# A minibinder for an archaeal molybdopterin synthase

The target is the catalytic subunit of an archaeal molybdopterin synthase, an enzyme of molybdenum cofactor biosynthesis.

Target sequence: MLPPGVYKKGSIDFLDIYREVITSLPREAGSVLTFIGVTKAFGLKEVKKLEMESYEELANSAIAEICKEVEEKYNVFLVRIYHLIGEFEVGEPLVFVVVVSRSRKEGLDALKEAIERYKSEPALWKKEIYLDDSYQWISHA

The site combines exposed aromatic side chains, on and beside the strands, with a charged, mostly acidic helical flank. The binder has 64 residues.

Starting design: LLDRSADPMEMSDAEFRRWVRKNLRRLQAVLEALPKFSEDNRPAVLENVAESLAELVRIVEERQ

Predicted starting complex, target first:
Amino acid sequence: MLPPGVYKKGSIDFLDIYREVITSLPREAGSVLTFIGVTKAFGLKEVKKLEMESYEELANSAIAEICKEVEEKYNVFLVRIYHLIGEFEVGEPLVFVVVVSRSRKEGLDALKEAIERYKSEPALWKKEIYLDDSYQWISHA
Amino acid sequence: LLDRSADPMEMSDAEFRRWVRKNLRRLQAVLEALPKFSEDNRPAVLENVAESLAELVRIVEERQ
Repeated sequence: MLPPGVYKKGSIDFLDIYREVITSLPREAGSVLTFIGVTKAFGLKEVKKLEMESYEELANSAIAEICKEVEEKYNVFLVRIYHLIGEFEVGEPLVFVVVVSRSRKEGLDALKEAIERYKSEPALWKKEIYLDDSYQWISHA
Repeated sequence: LLDRSADPMEMSDAEFRRWVRKNLRRLQAVLEALPKFSEDNRPAVLENVAESLAELVRIVEERQ
């Protein structure tokens, strides 16, 4: 299974990752939860496209820590976060989060924390490019 | 950029010092990597570092 972290758009396929998770479930697993973040049509203005930049080494380190800490905190089998970098059109997937747990209760708690933390801790920045070709780099999650 | 794994107001003194040191090291690493970001992104990166530092200062002050 690919390690959690940042990946260049087109270098991985979220469906392949999902398939690997489903075909390798522990016998005790009762829940697989997924989140896919997509490129929104609206930010400050109507968005034409989105660009994601990262310092990959730091972002990978932070994402790996989040996954390990959330797995341990909620006693779930697997937490993985895969964030894409590159250029995105509206509606394109940006991030895939997966949680495998015994039951949905602790799985939902784990998913919530994983989502909250990947949005603020890793070294990721996004550039919103608007229909008039103006742009803004977003300096916070 | 800051580590959000736990509430810094609930930590022991030793845990808090480690948490502050960890976050300072993260911010230093981002600054050292600044040339690797697109030139037009660098102001936003610096602003994010400055905001994170200000938040650390507020947390240290609140804990006192």

The binder's N-terminal loop and helix 1 meet the flank around target Glu65, Arg117 and Glu121. Its connecting loop and helix 2 cover target Tyr55, Trp125 and Trp137, with hydrogen bonds to neighbouring Glu53. None of these binders was made or assayed; structures and outcomes alike are computed.

## Around target Glu53 and the helical flank

The first variant combines S38A and N41L, and is predicted to be harmless. Both original side chains hydrogen-bond to target Glu53. Ala38, in the connecting loop, makes no lasting contact, while Leu41 in helix 2 still touches target Glu53 and Trp137 and also reaches Trp125. Added nonpolar contact may offset the lost bonds. The starting design stays.

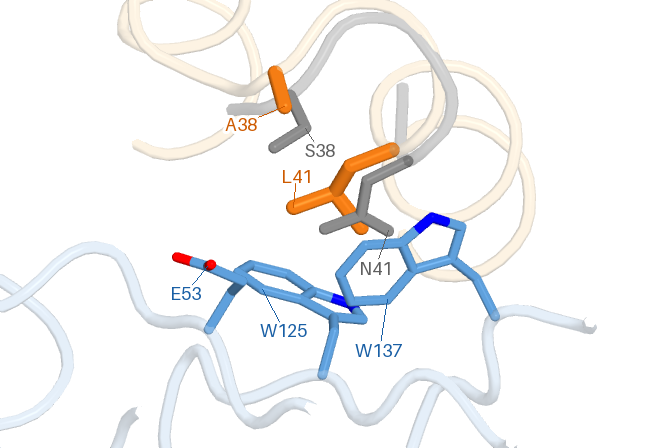
S38A and N41L beside target Glu53, Trp125 and Trp137, with old side chains gray, new ones orange and target residues blue. Dashes in these pictures mark polar contacts in a single prediction; a bond that most other predictions lack is treated as absent in the text.

S38P alone ranks lower. Proline has neither a hydroxyl nor a backbone NH and only grazes target Glu53, and binder Asn41 loses its bond there too. The carboxylate is left without these partners, and there is no leucine that might compensate.

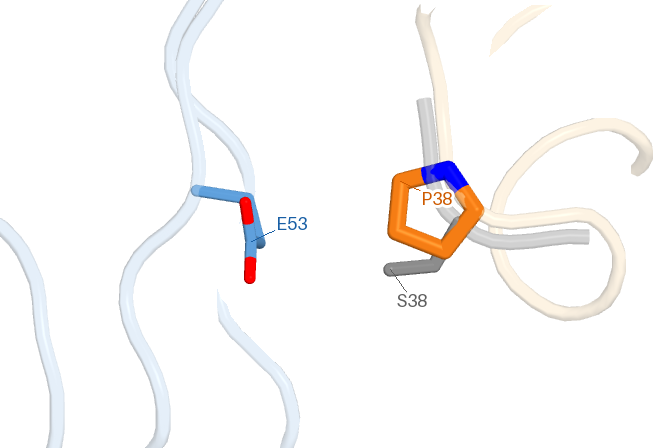
S38P beside target Glu53.

R4K with N41F also underperforms in silico. Binder Lys4 keeps the backbone hydrogen bond to target Glu121 but loses arginine's packing. Phe41 trades the bond to target Glu53 for a wider footprint reaching Glu51 and Lys127, while binder Asp40 loses a hydrogen bond to target Trp137 and approaches the like-charged Glu51. The ring may be too bulky, though the two changes are not separated here.

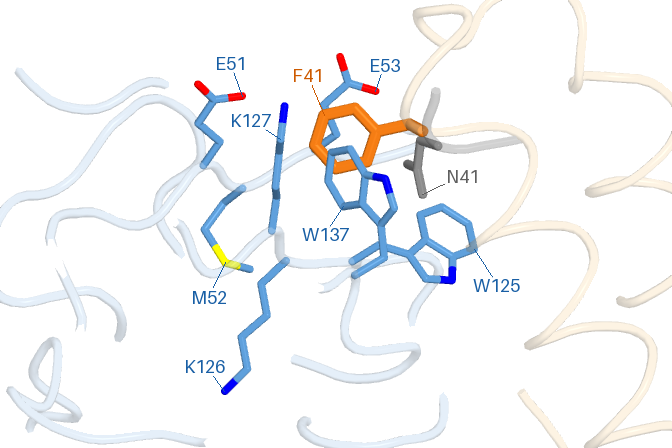
N41F among target Glu51, Glu53, Trp125, Lys127 and Trp137.

The pair S5F and V45A comes out behind in the prediction. In the N-terminal loop, Phe5 rests against target Glu69 and Arg117, which serine only brushed. In helix 2, Ala45 still touches target Trp125, but with less side chain to offer. Poorer coverage of the indole or an aromatic ring among charges could be responsible.

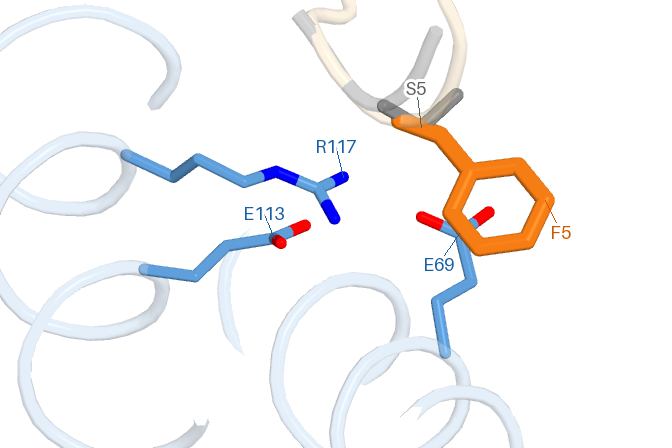
S5F near target Glu69, Glu113 and Arg117.

R4A together with N41E ranks far lower. No reliable bound arrangement emerges, so I can only reason from the old one. Ala4 would remove the side chain lying against target Glu121, and Glu41 would set a carboxylate beside target Glu53, probably turning a hydrogen bond into repulsion.

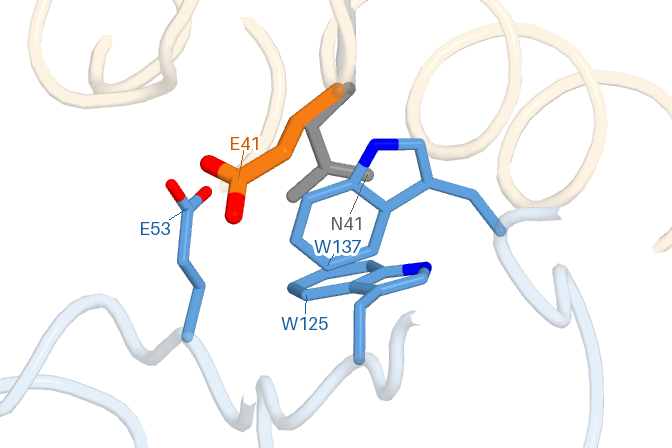
N41E laid onto the earlier design's pose, with target Glu53, Trp125 and Trp137.

With S5G and N41L, the modelled interface improves. Binder Gly5 skims the flank much as serine did. Leu41 again gives up the bond to target Glu53 and spans Trp125 and Trp137, plausibly a good setting for an aliphatic side chain. Neither change can take sole credit, and both are carried forward in the best design so far.

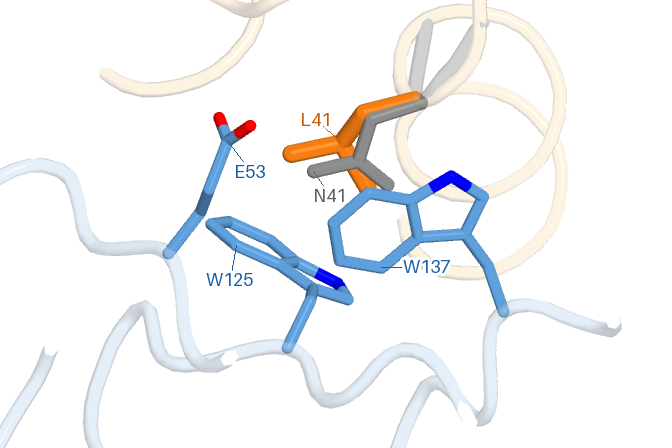
N41L against target Glu53, Trp125 and Trp137.

## The tryptophan pair and the binder's N-terminus

A44T, in helix 2, ranks higher and is kept. Both alanine and threonine lie against target Trp137, and the larger residue may fit the ring more closely. Binder Leu1 also replaces Val30 against target Trp125, so the effect may not be purely local.

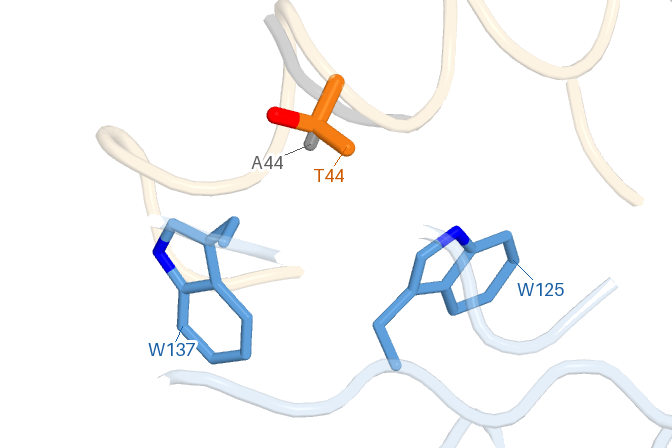
A44T beside target Trp125 and Trp137.

L1F is predicted to be harmful. Like leucine, the terminal phenylalanine touches target Trp125 and makes a main-chain hydrogen bond with Ser120. Binder Gly5 even gains a bond to target Lys73, so the contacts do not explain the drop.

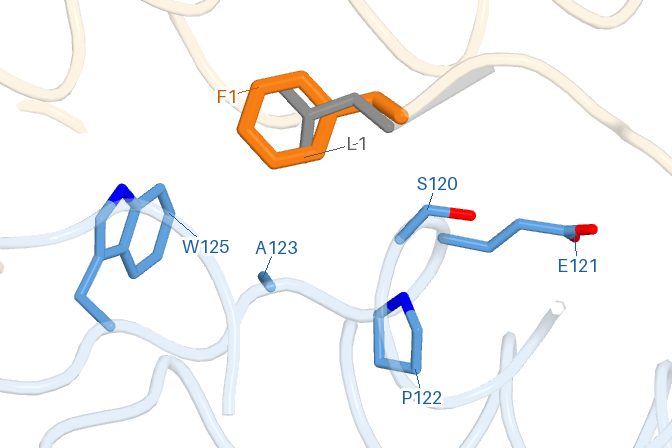
L1F near target Ser120, Ala123 and Trp125.

Under S38E and V45F, the modelled interface deteriorates sharply. Binder Glu38 loses serine's bonds to target Glu53 and merely brushes Trp137. Phe45 stays on target Trp125, but the salt bridges from binder Lys22 and Arg26 to target Glu69 and Glu121 disappear. Charge repulsion at 38 and excess bulk at 45 are both plausible causes.

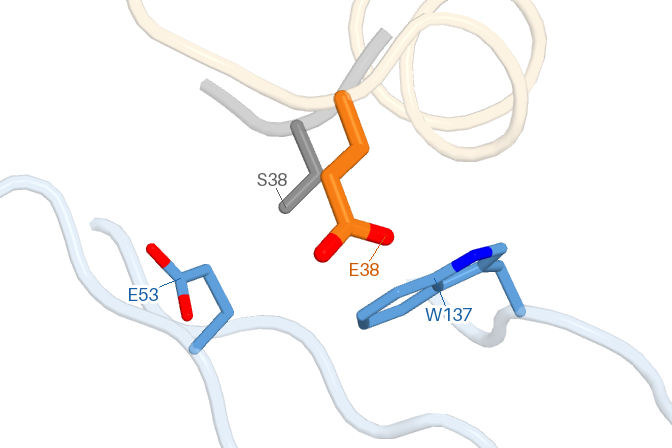
S38E with target Glu53 and Trp137.

D3L leaves the ranking about level and is not kept. Binder Asp3 forms a salt bridge with target Arg117 but also sits near Glu69 and Glu121. Leucine instead touches target Ala62, removing both attraction and repulsion, which may roughly cancel.

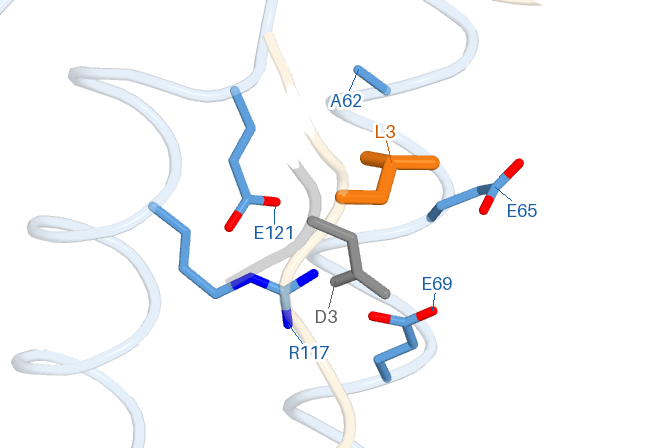
D3L among target Ala62, Glu69, Arg117 and Glu121.

V45D comes out far behind in the prediction, with no dependable placement of the binder. Valine lay against target Trp125, and burying a carboxylate there would probably cost its hydration with little in return.

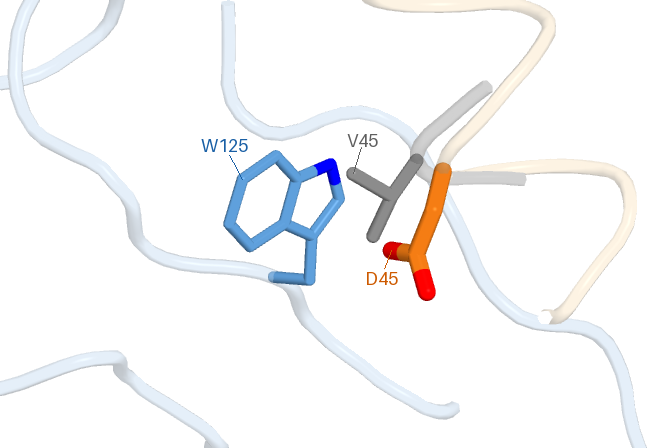
V45D laid onto the earlier design's pose, beside target Trp125.

T44A with S52D outperforms the best design so far in silico and replaces it. The restored Ala44 still meets target Trp137, while position 52, further along helix 2, has no persistent contact as either serine or aspartate. Binder Val30 returns to target Trp125, and Leu1 moves to target Ala123. Since T44A simply undoes an earlier gain, the comparison points to Asp52, though no direct contact explains its benefit.

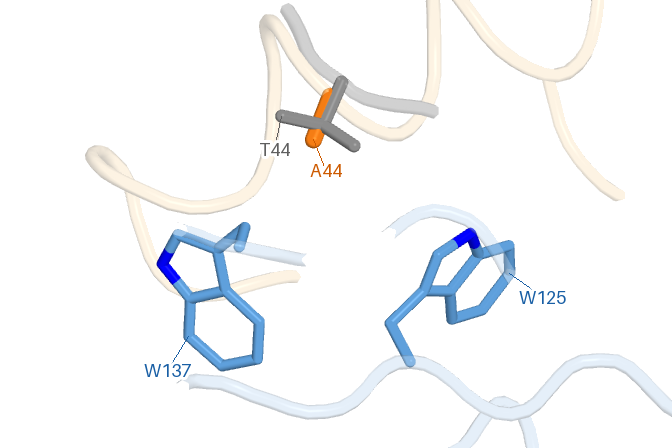
T44A beside target Trp125 and Trp137.

## The acidic flank

D3Q and G5E together rank lower. Binder Gln3 exchanges the salt bridge with target Arg117 for a hydrogen bond to Glu69. Binder Glu5 presses against that same glutamate, which glycine hardly reached, so repulsion is a reasonable suspect.

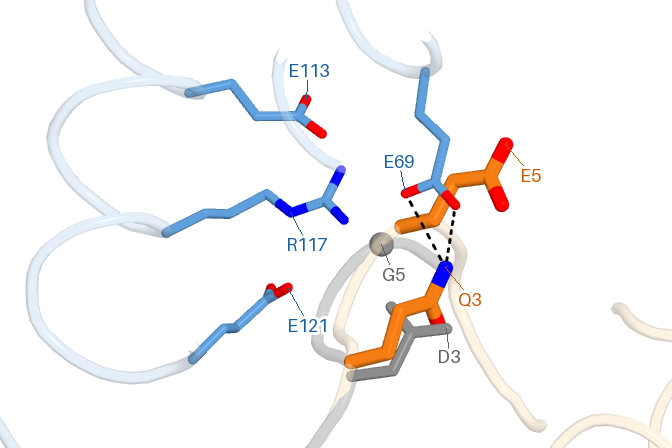
D3Q and G5E near target Glu69, Glu113, Arg117 and Glu121.

On its own, R4K is predicted to be harmless, and arginine is retained. The hydrogen bond to target Glu121 uses the binder's backbone and survives, although the packing goes. This suggests that N41F was the liability in the earlier pairing.

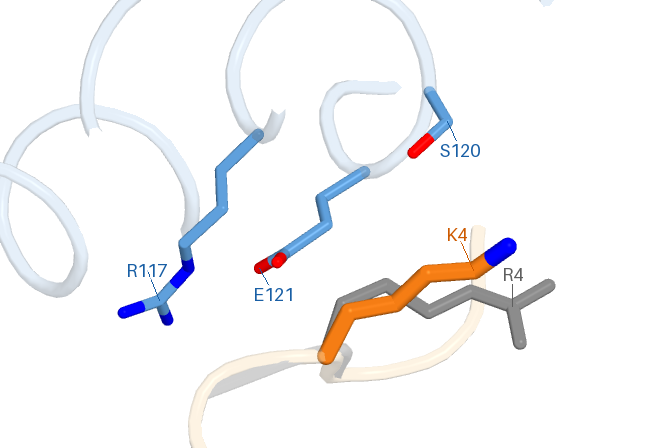
R4K beside target Arg117, Ser120 and Glu121.

## The rim of the aromatic patch

The variant with F37L and D40K underperforms in silico. In the connecting loop, Leu37 touches target Tyr55 but no longer reaches Trp125. In helix 2, Lys40 faces target Lys127 with a like charge where aspartate made a salt bridge. Either loss could matter.

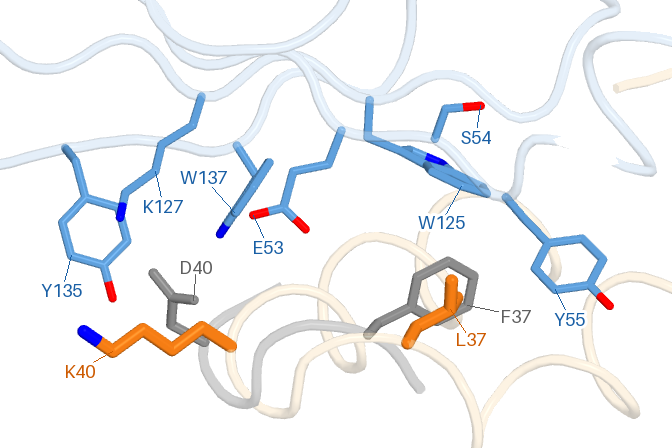
F37L and D40K with target Tyr55, Trp125, Lys127 and Trp137.

R4K plus N48Y comes out behind in the prediction. Binder Lys4 behaves as before, which puts suspicion on Tyr48 in helix 2. It contacts target Trp125, Ile138 and Ser139 and bonds to the backbone of Trp137, but loses the hydrogen bond that Asn48 now makes to Trp125. The broader contact apparently does not make up for that.

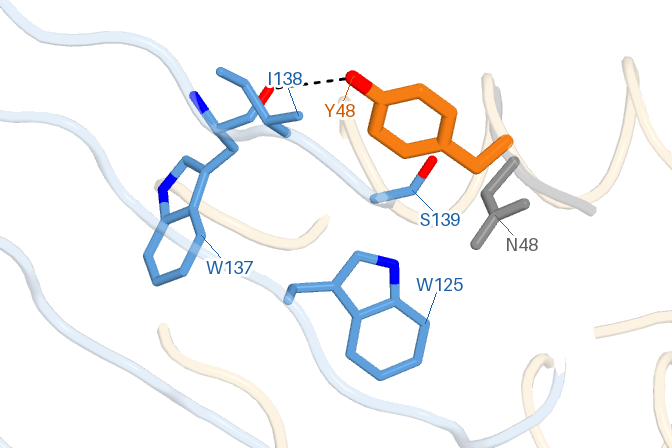
N48Y among target Trp125, Trp137, Ile138 and Ser139.

D40S makes little difference to the ranking and is set aside. Serine loses the salt bridge to target Lys127, but still hydrogen-bonds to Trp137 and picks up Tyr135. The negative charge seems dispensable when a small polar residue takes its place.

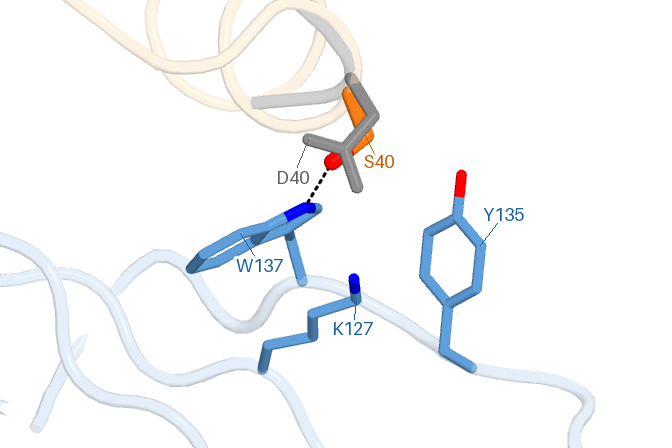
D40S near target Lys127, Tyr135 and Trp137.

N48H comes out even in the prediction, so asparagine stays. Histidine preserves both the hydrogen bond to target Trp125 and the contact with Ser139, supporting the idea that this bond matters more than added surface.

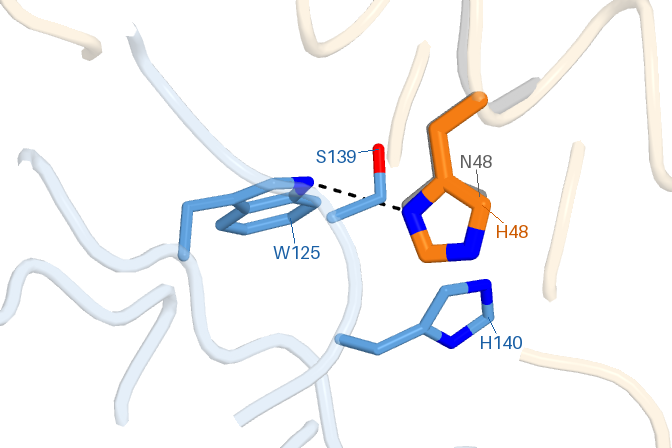
N48H beside target Trp125, Ser139 and His140.

D3S with L41N ranks about the same and is not adopted. Binder Ser3 gives up the salt bridge and the nearby repulsions, only skimming target Arg117 and Glu121. Binder Asn41 regains its bond to target Glu53 and loses contact with Trp125. Leucine therefore seems to be one of two workable choices here.

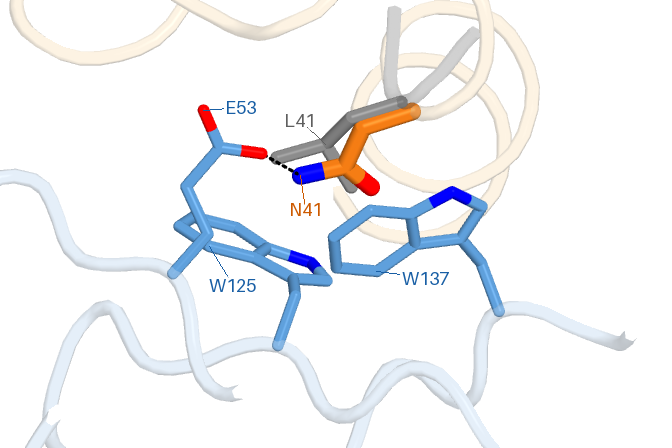
L41N with target Glu53, Trp125 and Trp137.

## The whole interface

The best design overall carries S5G, N41L and S52D. It ranks far higher than the start, and its interface is predicted with confidence.

Final design: LLDRGADPMEMSDAEFRRWVRKNLRRLQAVLEALPKFSEDLRPAVLENVAEDLAELVRIVEERQ

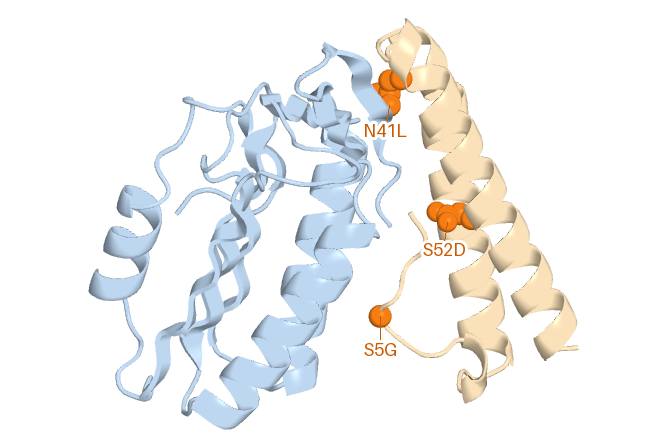
The final complex, with the target pale blue, the binder pale orange and the side chains that differ from the start as orange spheres.

The predictions favor a well-fitted nonpolar cover for target Tyr55, Trp125 and Trp137, supplied by binder Val30, Ala33, Phe37, Leu41, Ala44 and Val45. Valine is the best residue seen at 45: aspartate alone is very damaging in the model, and alanine and phenylalanine each appear in losing pairs. Position 44 takes a small residue, with threonine ahead of alanine in the direct comparison. Position 41 accepts leucine or asparagine, whereas variants with phenylalanine or glutamate fall behind.

Around that core, the predictions favor compact polar partners: binder Ser38 for target Glu53, aspartate or serine at 40 for target Trp137, and asparagine or histidine at 48 for target Trp125. On the flank, binder Lys22 and Arg26 pair with target Glu65, and the backbone at positions 1 and 4 bonds to target Ser120 and Glu121. Leucine is preferred to phenylalanine at 1, while 3 is fairly tolerant. Binder Gly5 and Asp52 belong to the favored combination without making firm contacts.

The changes to avoid, on these predictions, are a charge at 45, proline at 38, new acids beside target Glu53 or Glu69, and a positive charge facing target Lys127, though the evidence on like charges comes from paired changes. Extra aromatic bulk also looks unpromising, since every variant that introduces phenylalanine or tyrosine ranks lower.